Researcher: The surface to be covered is formed by two helical stretches and their adjoining loop residues on a DUF2383 domain-containing protein from Leeuwenhoekiella.

The target sequence is: MNAENQKLNQELTEALQKLLVKNYDAEKGFIKAMQEIEHTALKGFMQRQAAKRNQFATELDKELHALNARPEDEGSLAADLHRFWIDVKSIVSKDDISSVLEECLRGEKMSAEEYENALESDKFPQHLRTVINNQLSQIYHTIEDLQQLDDIAKLR

The starting minibinder, 64 residues long, is: SHEAARAYGLRLRAEWARRTPGSTDPTDIWIAEDLDMVIGDVDDTRPATATLKLQLLEIMMAAP

A model of the two together, with the target as the first chain:
Amino acid sequence: MNAENQKLNQELTEALQKLLVKNYDAEKGFIKAMQEIEHTALKGFMQRQAAKRNQFATELDKELHALNARPEDEGSLAADLHRFWIDVKSIVSKDDISSVLEECLRGEKMSAEEYENALESDKFPQHLRTVINNQLSQIYHTIEDLQQLDDIAKLR
Amino acid sequence: SHEAARAYGLRLRAEWARRTPGSTDPTDIWIAEDLDMVIGDVDDTRPATATLKLQLLEIMMAAP
């Protein structure tokens, strides 16, 4: 194995791991939002977003395992994956819905930035770029939904 | 279904028009615009999400 191939594989692994962490953090954020919200329909929305981000993580994990089929790169999957929780405050009044939506919106915008940064690299093979682009497109749609829901929640 | 969500949105929009004829109140205008936007986007939105947006708007319509 030459050093150039080992370095490329490490860079792809690290980039995918960053996206994986963002998806686990987003899943946890949406689960927390679901738990803090009393409105049944909005709980359902949050549950669906959490499930979507878990599916994104599953897709990325599959690609990470494919990269680590190479014998010499076992250590890169052992890299620390840091999960960041953003605690969503307890609902105190009707106005708490906007606070929860704003936290979710902030988290999704951060995810979109990480996906955009990953796509700036030309190092991903086309299959990986397609996976990342498809996930990013769905994140953009979630941002649009969250923004509109937040706009509606602020109408008082 | 998209059809159900659209029908719900159109019902709310008609109700709002009856309650706010000719109003220039910014809140009344904003609610009307949001209803129009959600209705216009129904075919491009999951039915459950469109219904959710309309449910939240209906709550705002009832607020004093």

How should I read the variants?

Modeller: All the structures and effects on binding here are computed predictions, and none is a laboratory measurement. Each variant is made from the baseline, meaning the best design so far, and compared with it.

Researcher: Is K53T with M60F, both in binder helix 3, predicted to improve binding, or is the pair a liability?

Modeller: It's a predicted liability, so the start remains the baseline. Neither design is placed reliably on the target, so contacts offer no explanation, and neither mutation can be blamed alone.

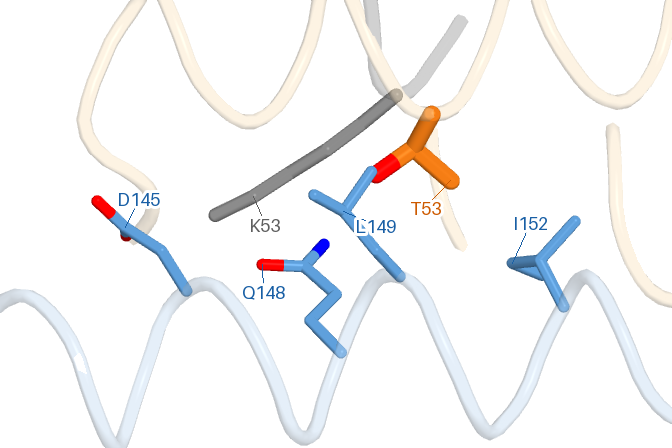
K53T is shown near target D145, Q148, L149 and I152, with the old side chain gray, the new one orange and target residues blue. Dashes in these pictures mark polar contacts in a single prediction; the text counts only contacts that most of the models share.

Researcher: Can the L52G variant, also in helix 3, out-bind the baseline?

Modeller: No, it's predicted to fall short. Again there is no dependable pose to interpret, though glycine generally makes a helix less stable.

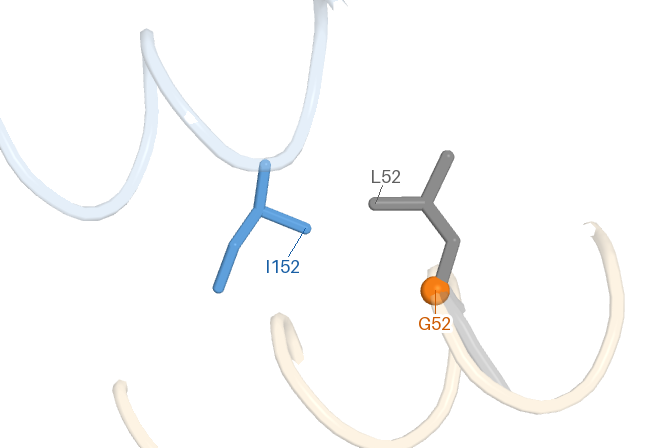
L52G is shown near target I152, with the old binder laid onto the new pose.

Researcher: Say whether D34L, in helix 2, raises binding.

Modeller: It does in the prediction, and becomes the baseline. The binder now has a defined pose, with its L34 against target D151, I152 and L155. Leucine probably suits the two nonpolar side chains, whereas aspartate would bring a negative charge close to D151.

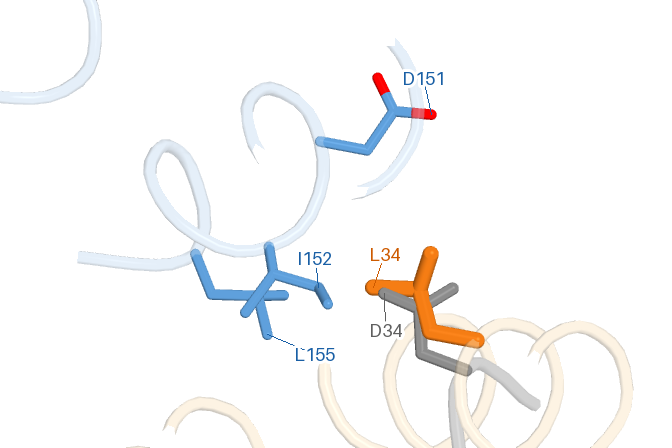
D34L is shown with target D151, I152 and L155.

Researcher: Could M60L, in helix 3, give the binder a tighter hold?

Modeller: No, the modelled hold is far looser. Binder M60 rests against target L155 and R156, and with leucine the pose becomes uncertain. Methionine's longer, flexible chain may fit where a branched one cannot.

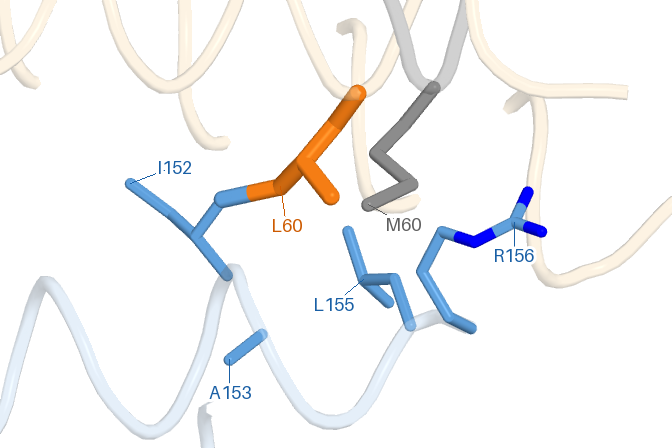
M60L is shown with target I152, A153, L155 and R156.

Researcher: Is predicted binding worse or better with T49K, in helix 3?

Modeller: Far worse. Binder T49 lies against target F45 and D145 and hydrogen-bonds to target R48. The lysine variant has no reliable placement, perhaps because a long, positive side chain fits poorly in a small space beside arginine.

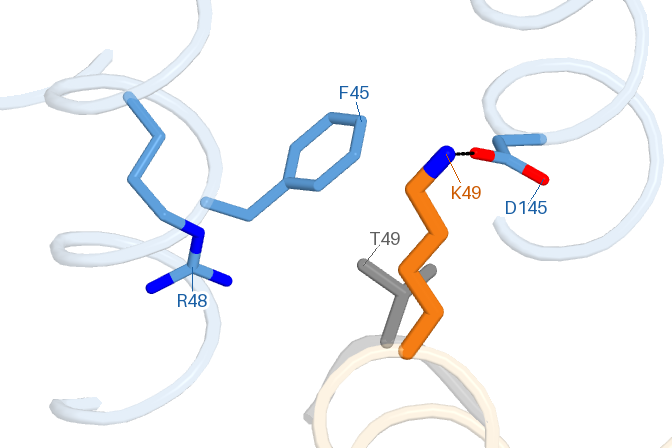
T49K is shown with target F45, R48 and D145.

Researcher: Would one expect the L52A variant to bind less well than the baseline?

Modeller: Yes, much weaker binding is expected. Binder L52 nestles among target A41, L42, F45 and L149, a nonpolar patch spanning both helical stretches. Alanine leaves the pose unresolved. Since glycine also loses here, the patch seems to need leucine's bulk.

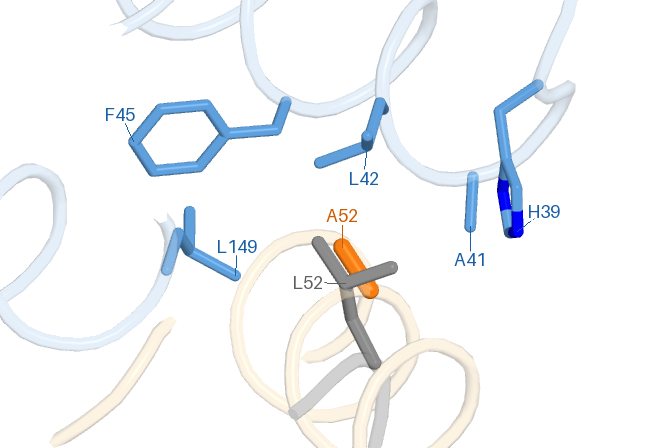
L52A is shown with target H39, A41, L42, F45 and L149.

Researcher: Does K53D improve binding, or is it a liability?

Modeller: It's a large predicted liability. Binder K53 runs along target D145, Q148, L149 and I152, forming a salt bridge to D145 and a hydrogen bond to Q148. No convincing pose survives with aspartate, which is shorter and would presumably repel D145.

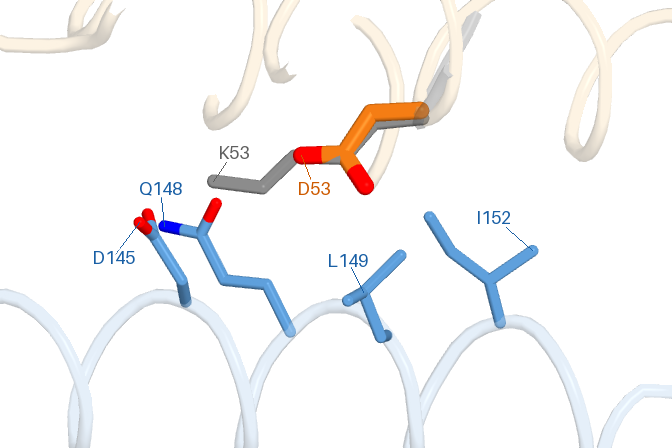
K53D is laid onto the earlier design's pose beside target D145, Q148, L149 and I152.

Researcher: Can the I59E variant, in helix 3, out-bind the baseline?

Modeller: Yes, it's predicted to, and it is carried forward. Binder I59 makes no consistent contact with the target, while glutamate hydrogen-bonds to target H39. The gain plausibly comes from recruiting an idle position into the interface.

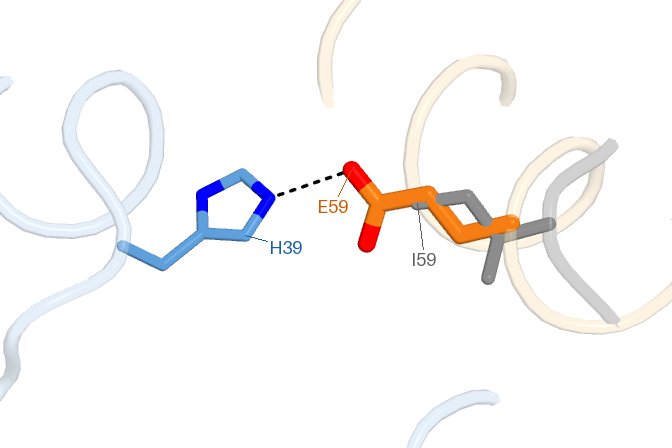
I59E is shown with target H39.

Researcher: Say whether E59N, at that same position, raises binding.

Modeller: It doesn't; it sharply lowers predicted binding. The pose becomes uncertain, and with it the bond to target H39. That bond cannot be the whole explanation, because isoleucine supports a pose without it. Asparagine's weak tendency to form helices may contribute.

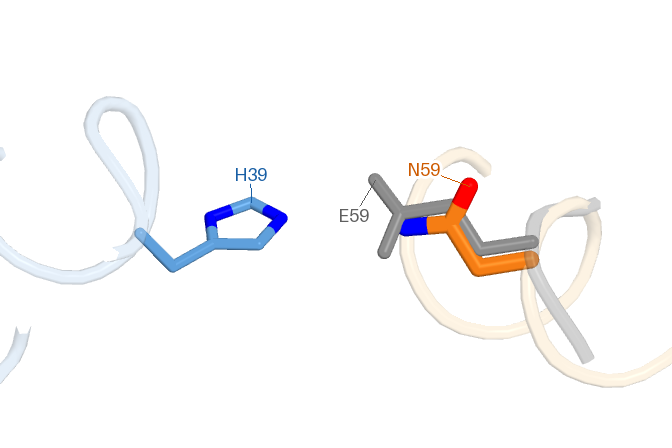
E59N is laid onto the earlier design's pose beside target H39.

Researcher: Could K53M give a tighter hold on the target?

Modeller: No, a far looser hold is predicted, with no settled pose. Methionine resembles lysine's nonpolar stem but lacks the charged tip that engages target D145 and Q148. That suggests length alone is insufficient here.

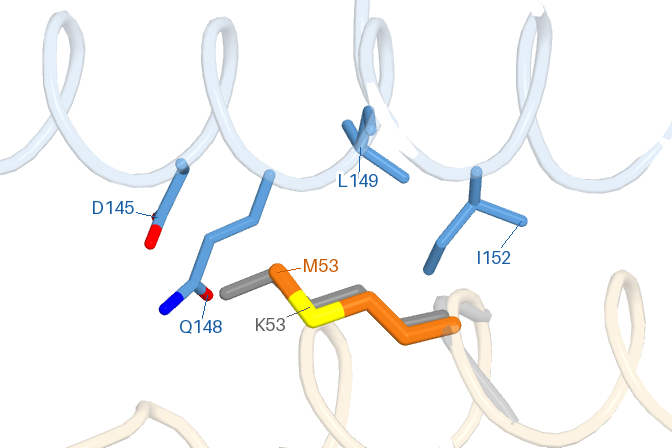
K53M is shown with target D145, Q148, L149 and I152.

Researcher: Is binding worse or better with I31L, in helix 2?

Modeller: Much worse, as modelled. Binder I31 leans on target L155, while the leucine variant cannot be placed with confidence. The two side chains differ only in branching, and the contacts don't explain so large a drop.

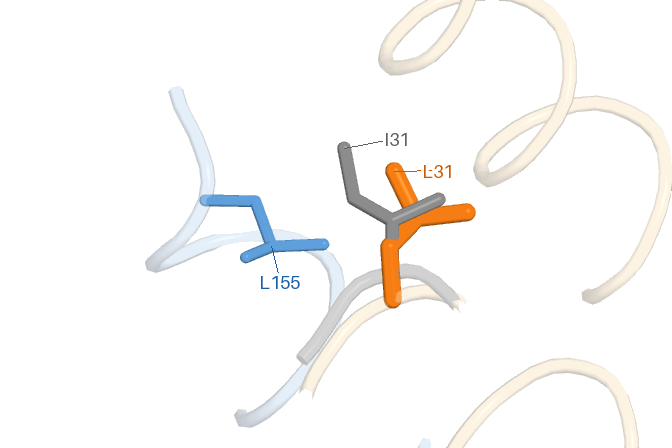
I31L is shown with target L155.

Researcher: Would one anticipate weaker binding from M37R, also in helix 2?

Modeller: No, better binding is expected, and this becomes the baseline. Binder M37 touches target Q148, whereas arginine makes a salt bridge with target D151. Pairing with that acid appears to be worth more than the methionine contact.

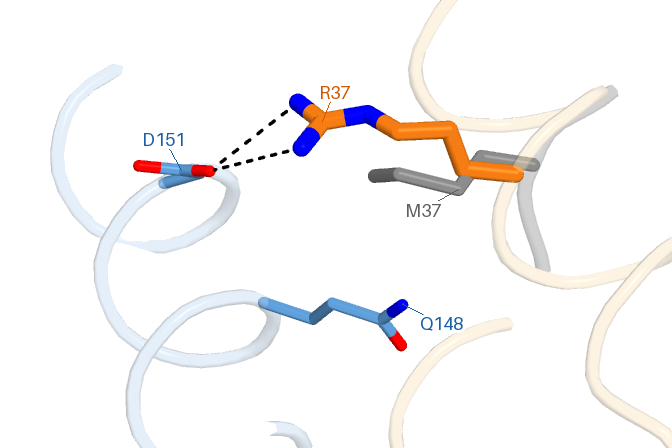
M37R is shown with target Q148 and D151.

Researcher: Does T49W help binding, or is it a liability?

Modeller: It's a severe liability in the prediction. Threonine fits against target F45 and D145 in the baseline, and tryptophan leaves no trustworthy pose. Lysine and tryptophan differ chemically but both are large, so crowding is a plausible shared cause.

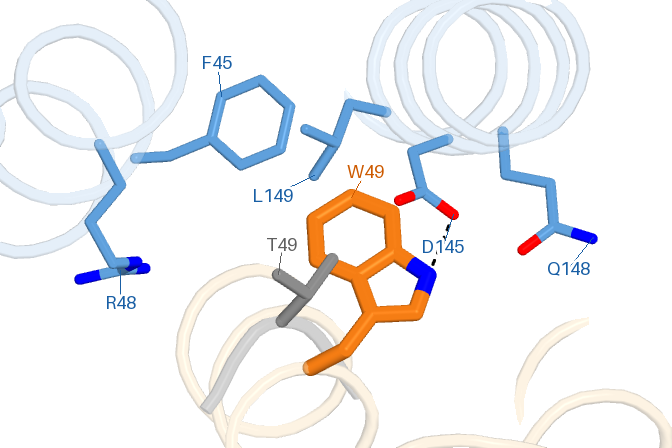
T49W is shown with target F45, R48, D145, Q148 and L149.

Researcher: Can a variant with both V38W and D41Y, in helix 2, out-bind the baseline?

Modeller: No, its computed binding falls far short. Binder V38 only grazes target Q148 and I152, and binder D41 hydrogen-bonds to Q148 while sitting near the like charge of target E144. With both aromatics the pose is undetermined. They may be too bulky, but their effects cannot be separated.

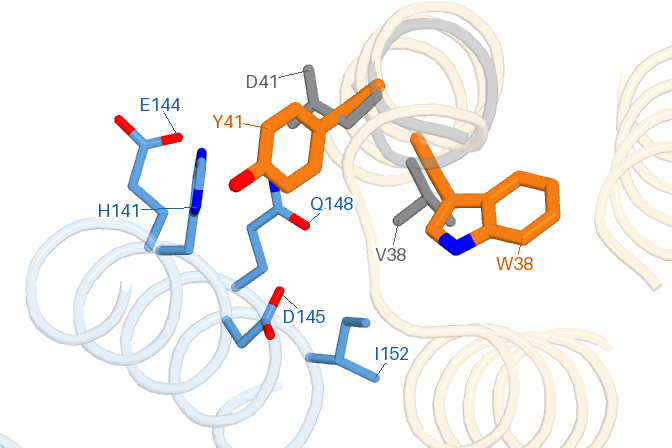
V38W and D41Y are laid onto the earlier design's pose beside target H141, E144, D145, Q148 and I152.

Researcher: Say whether K53A raises binding.

Modeller: It doesn't; predicted binding drops steeply and no clear pose remains. Alanine offers neither lysine's reach across target L149 and I152 nor its bonds to target D145 and Q148. Alongside aspartate and methionine, it suggests this position needs a long, positive side chain.

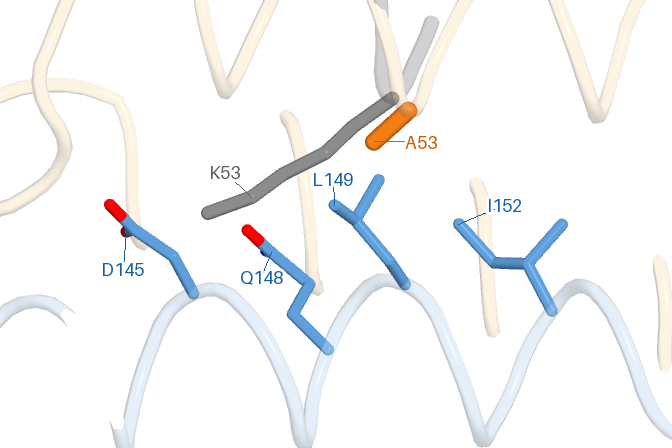
K53A is shown with target D145, Q148, L149 and I152.

Researcher: Could R46E, in a binder loop, tighten the hold?

Modeller: Yes, the predicted hold is tighter, and the mutation is kept. Binder R46 touches target R48, putting two positive charges together. Glutamate keeps the contact and forms a salt bridge, probably turning repulsion into attraction. Binder T49 also regains its hydrogen bond to that arginine.

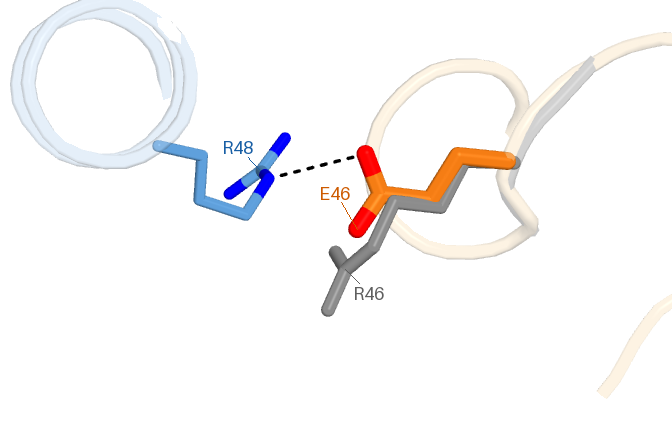
R46E is shown with target R48.

Researcher: Is binding worse or better with A48Q, in binder helix 3?

Modeller: Neither; predicted binding is about the same, so alanine stays. Binder A48 just brushes target R48, and glutamine lies more fully against it. The added contact brings no evident benefit.

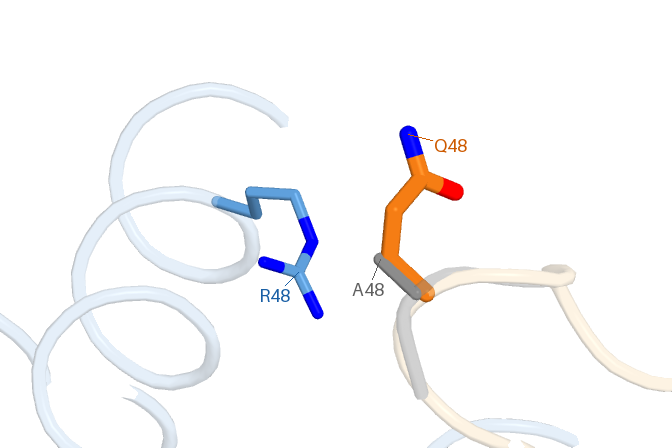
Binder mutation A48Q is shown with target R48.

Researcher: Would one expect W30R with R37S, both in helix 2, to bind less well than the baseline?

Modeller: No, one would expect better binding, and both are carried forward. Binder W30 lies against target D151 and L155; arginine keeps the L155 contact and forms a salt bridge with D151. Binder position 37 gives up its own bridge to D151, and serine hydrogen-bonds to target Q148. Binder D41 is also no longer close to the negative charge of target E144. The pair may share out the polar partners better, but neither mutation earns the credit alone.

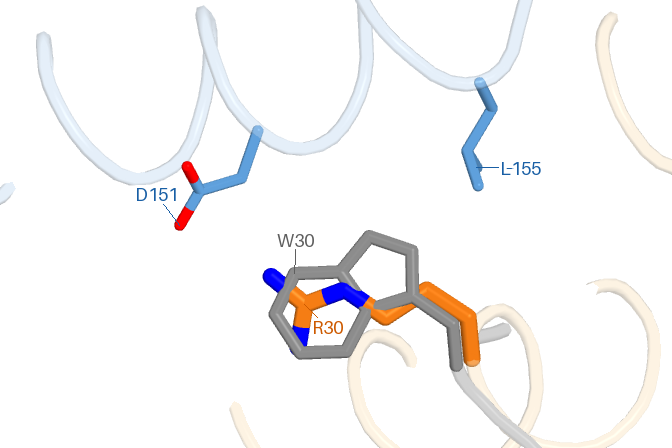
W30R is shown with target D151 and L155.

Researcher: Does P64R, at the binder's C-terminal tip, improve binding, or is it a liability?

Modeller: Neither; it's roughly neutral in the prediction, and proline stays. Neither side chain keeps up a contact with the target, which probably explains the indifference.

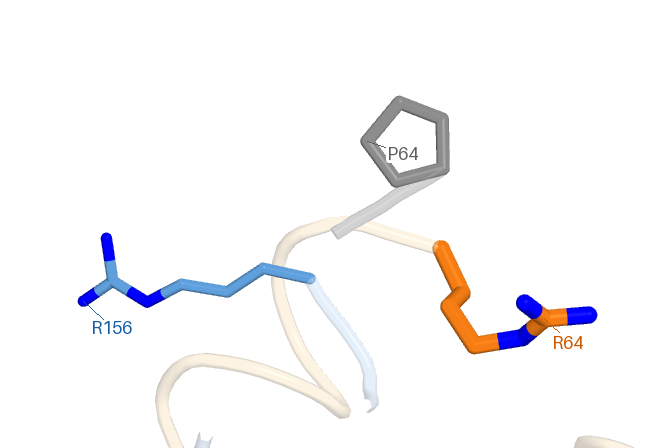
P64R is shown with target R156.

Researcher: Which design is best overall?

Modeller: The one carrying W30R, D34L, M37S, R46E and I59E relative to the start. It is predicted to bind far better than the start, with a confidently modelled interface.

Its sequence is: SHEAARAYGLRLRAEWARRTPGSTDPTDIRIAELLDSVIGDVDDTEPATATLKLQLLEEMMAAP

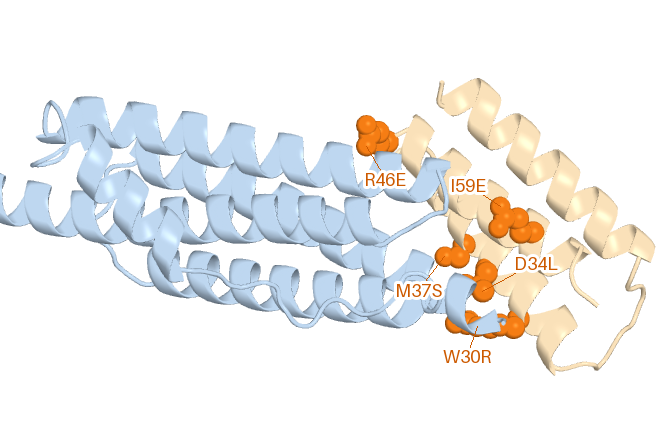
The final complex is shown with the target pale blue, the binder pale orange and side chains that differ from the start as orange spheres.

Researcher: What does this target want from a binder?

Modeller: The predictions favor a closely fitted nonpolar core. Binder L52 covers target A41, L42, F45 and L149, while binder I31, L34 and M60 gather around target L155. Binder L56 and L57 touch target H39 and I152 respectively, though no variant tests them. They also favor a compact threonine at binder position 49, and lysine at 53 to reach target D145 and Q148.

Around that core, they favor complementary polar groups: binder R30 for target D151, binder E46 for target R48, binder E59 for target H39, and binder S37 and D41 for target Q148.

On the binder, they disfavor shrinking 52, enlarging 49, removing the positive charge at 53, asparagine at 59, aromatics at 38 and 41 together, and charges at 34 or 46 that match their target neighbors. Even conservative swaps to leucine at 31 or 60 carry a large predicted cost.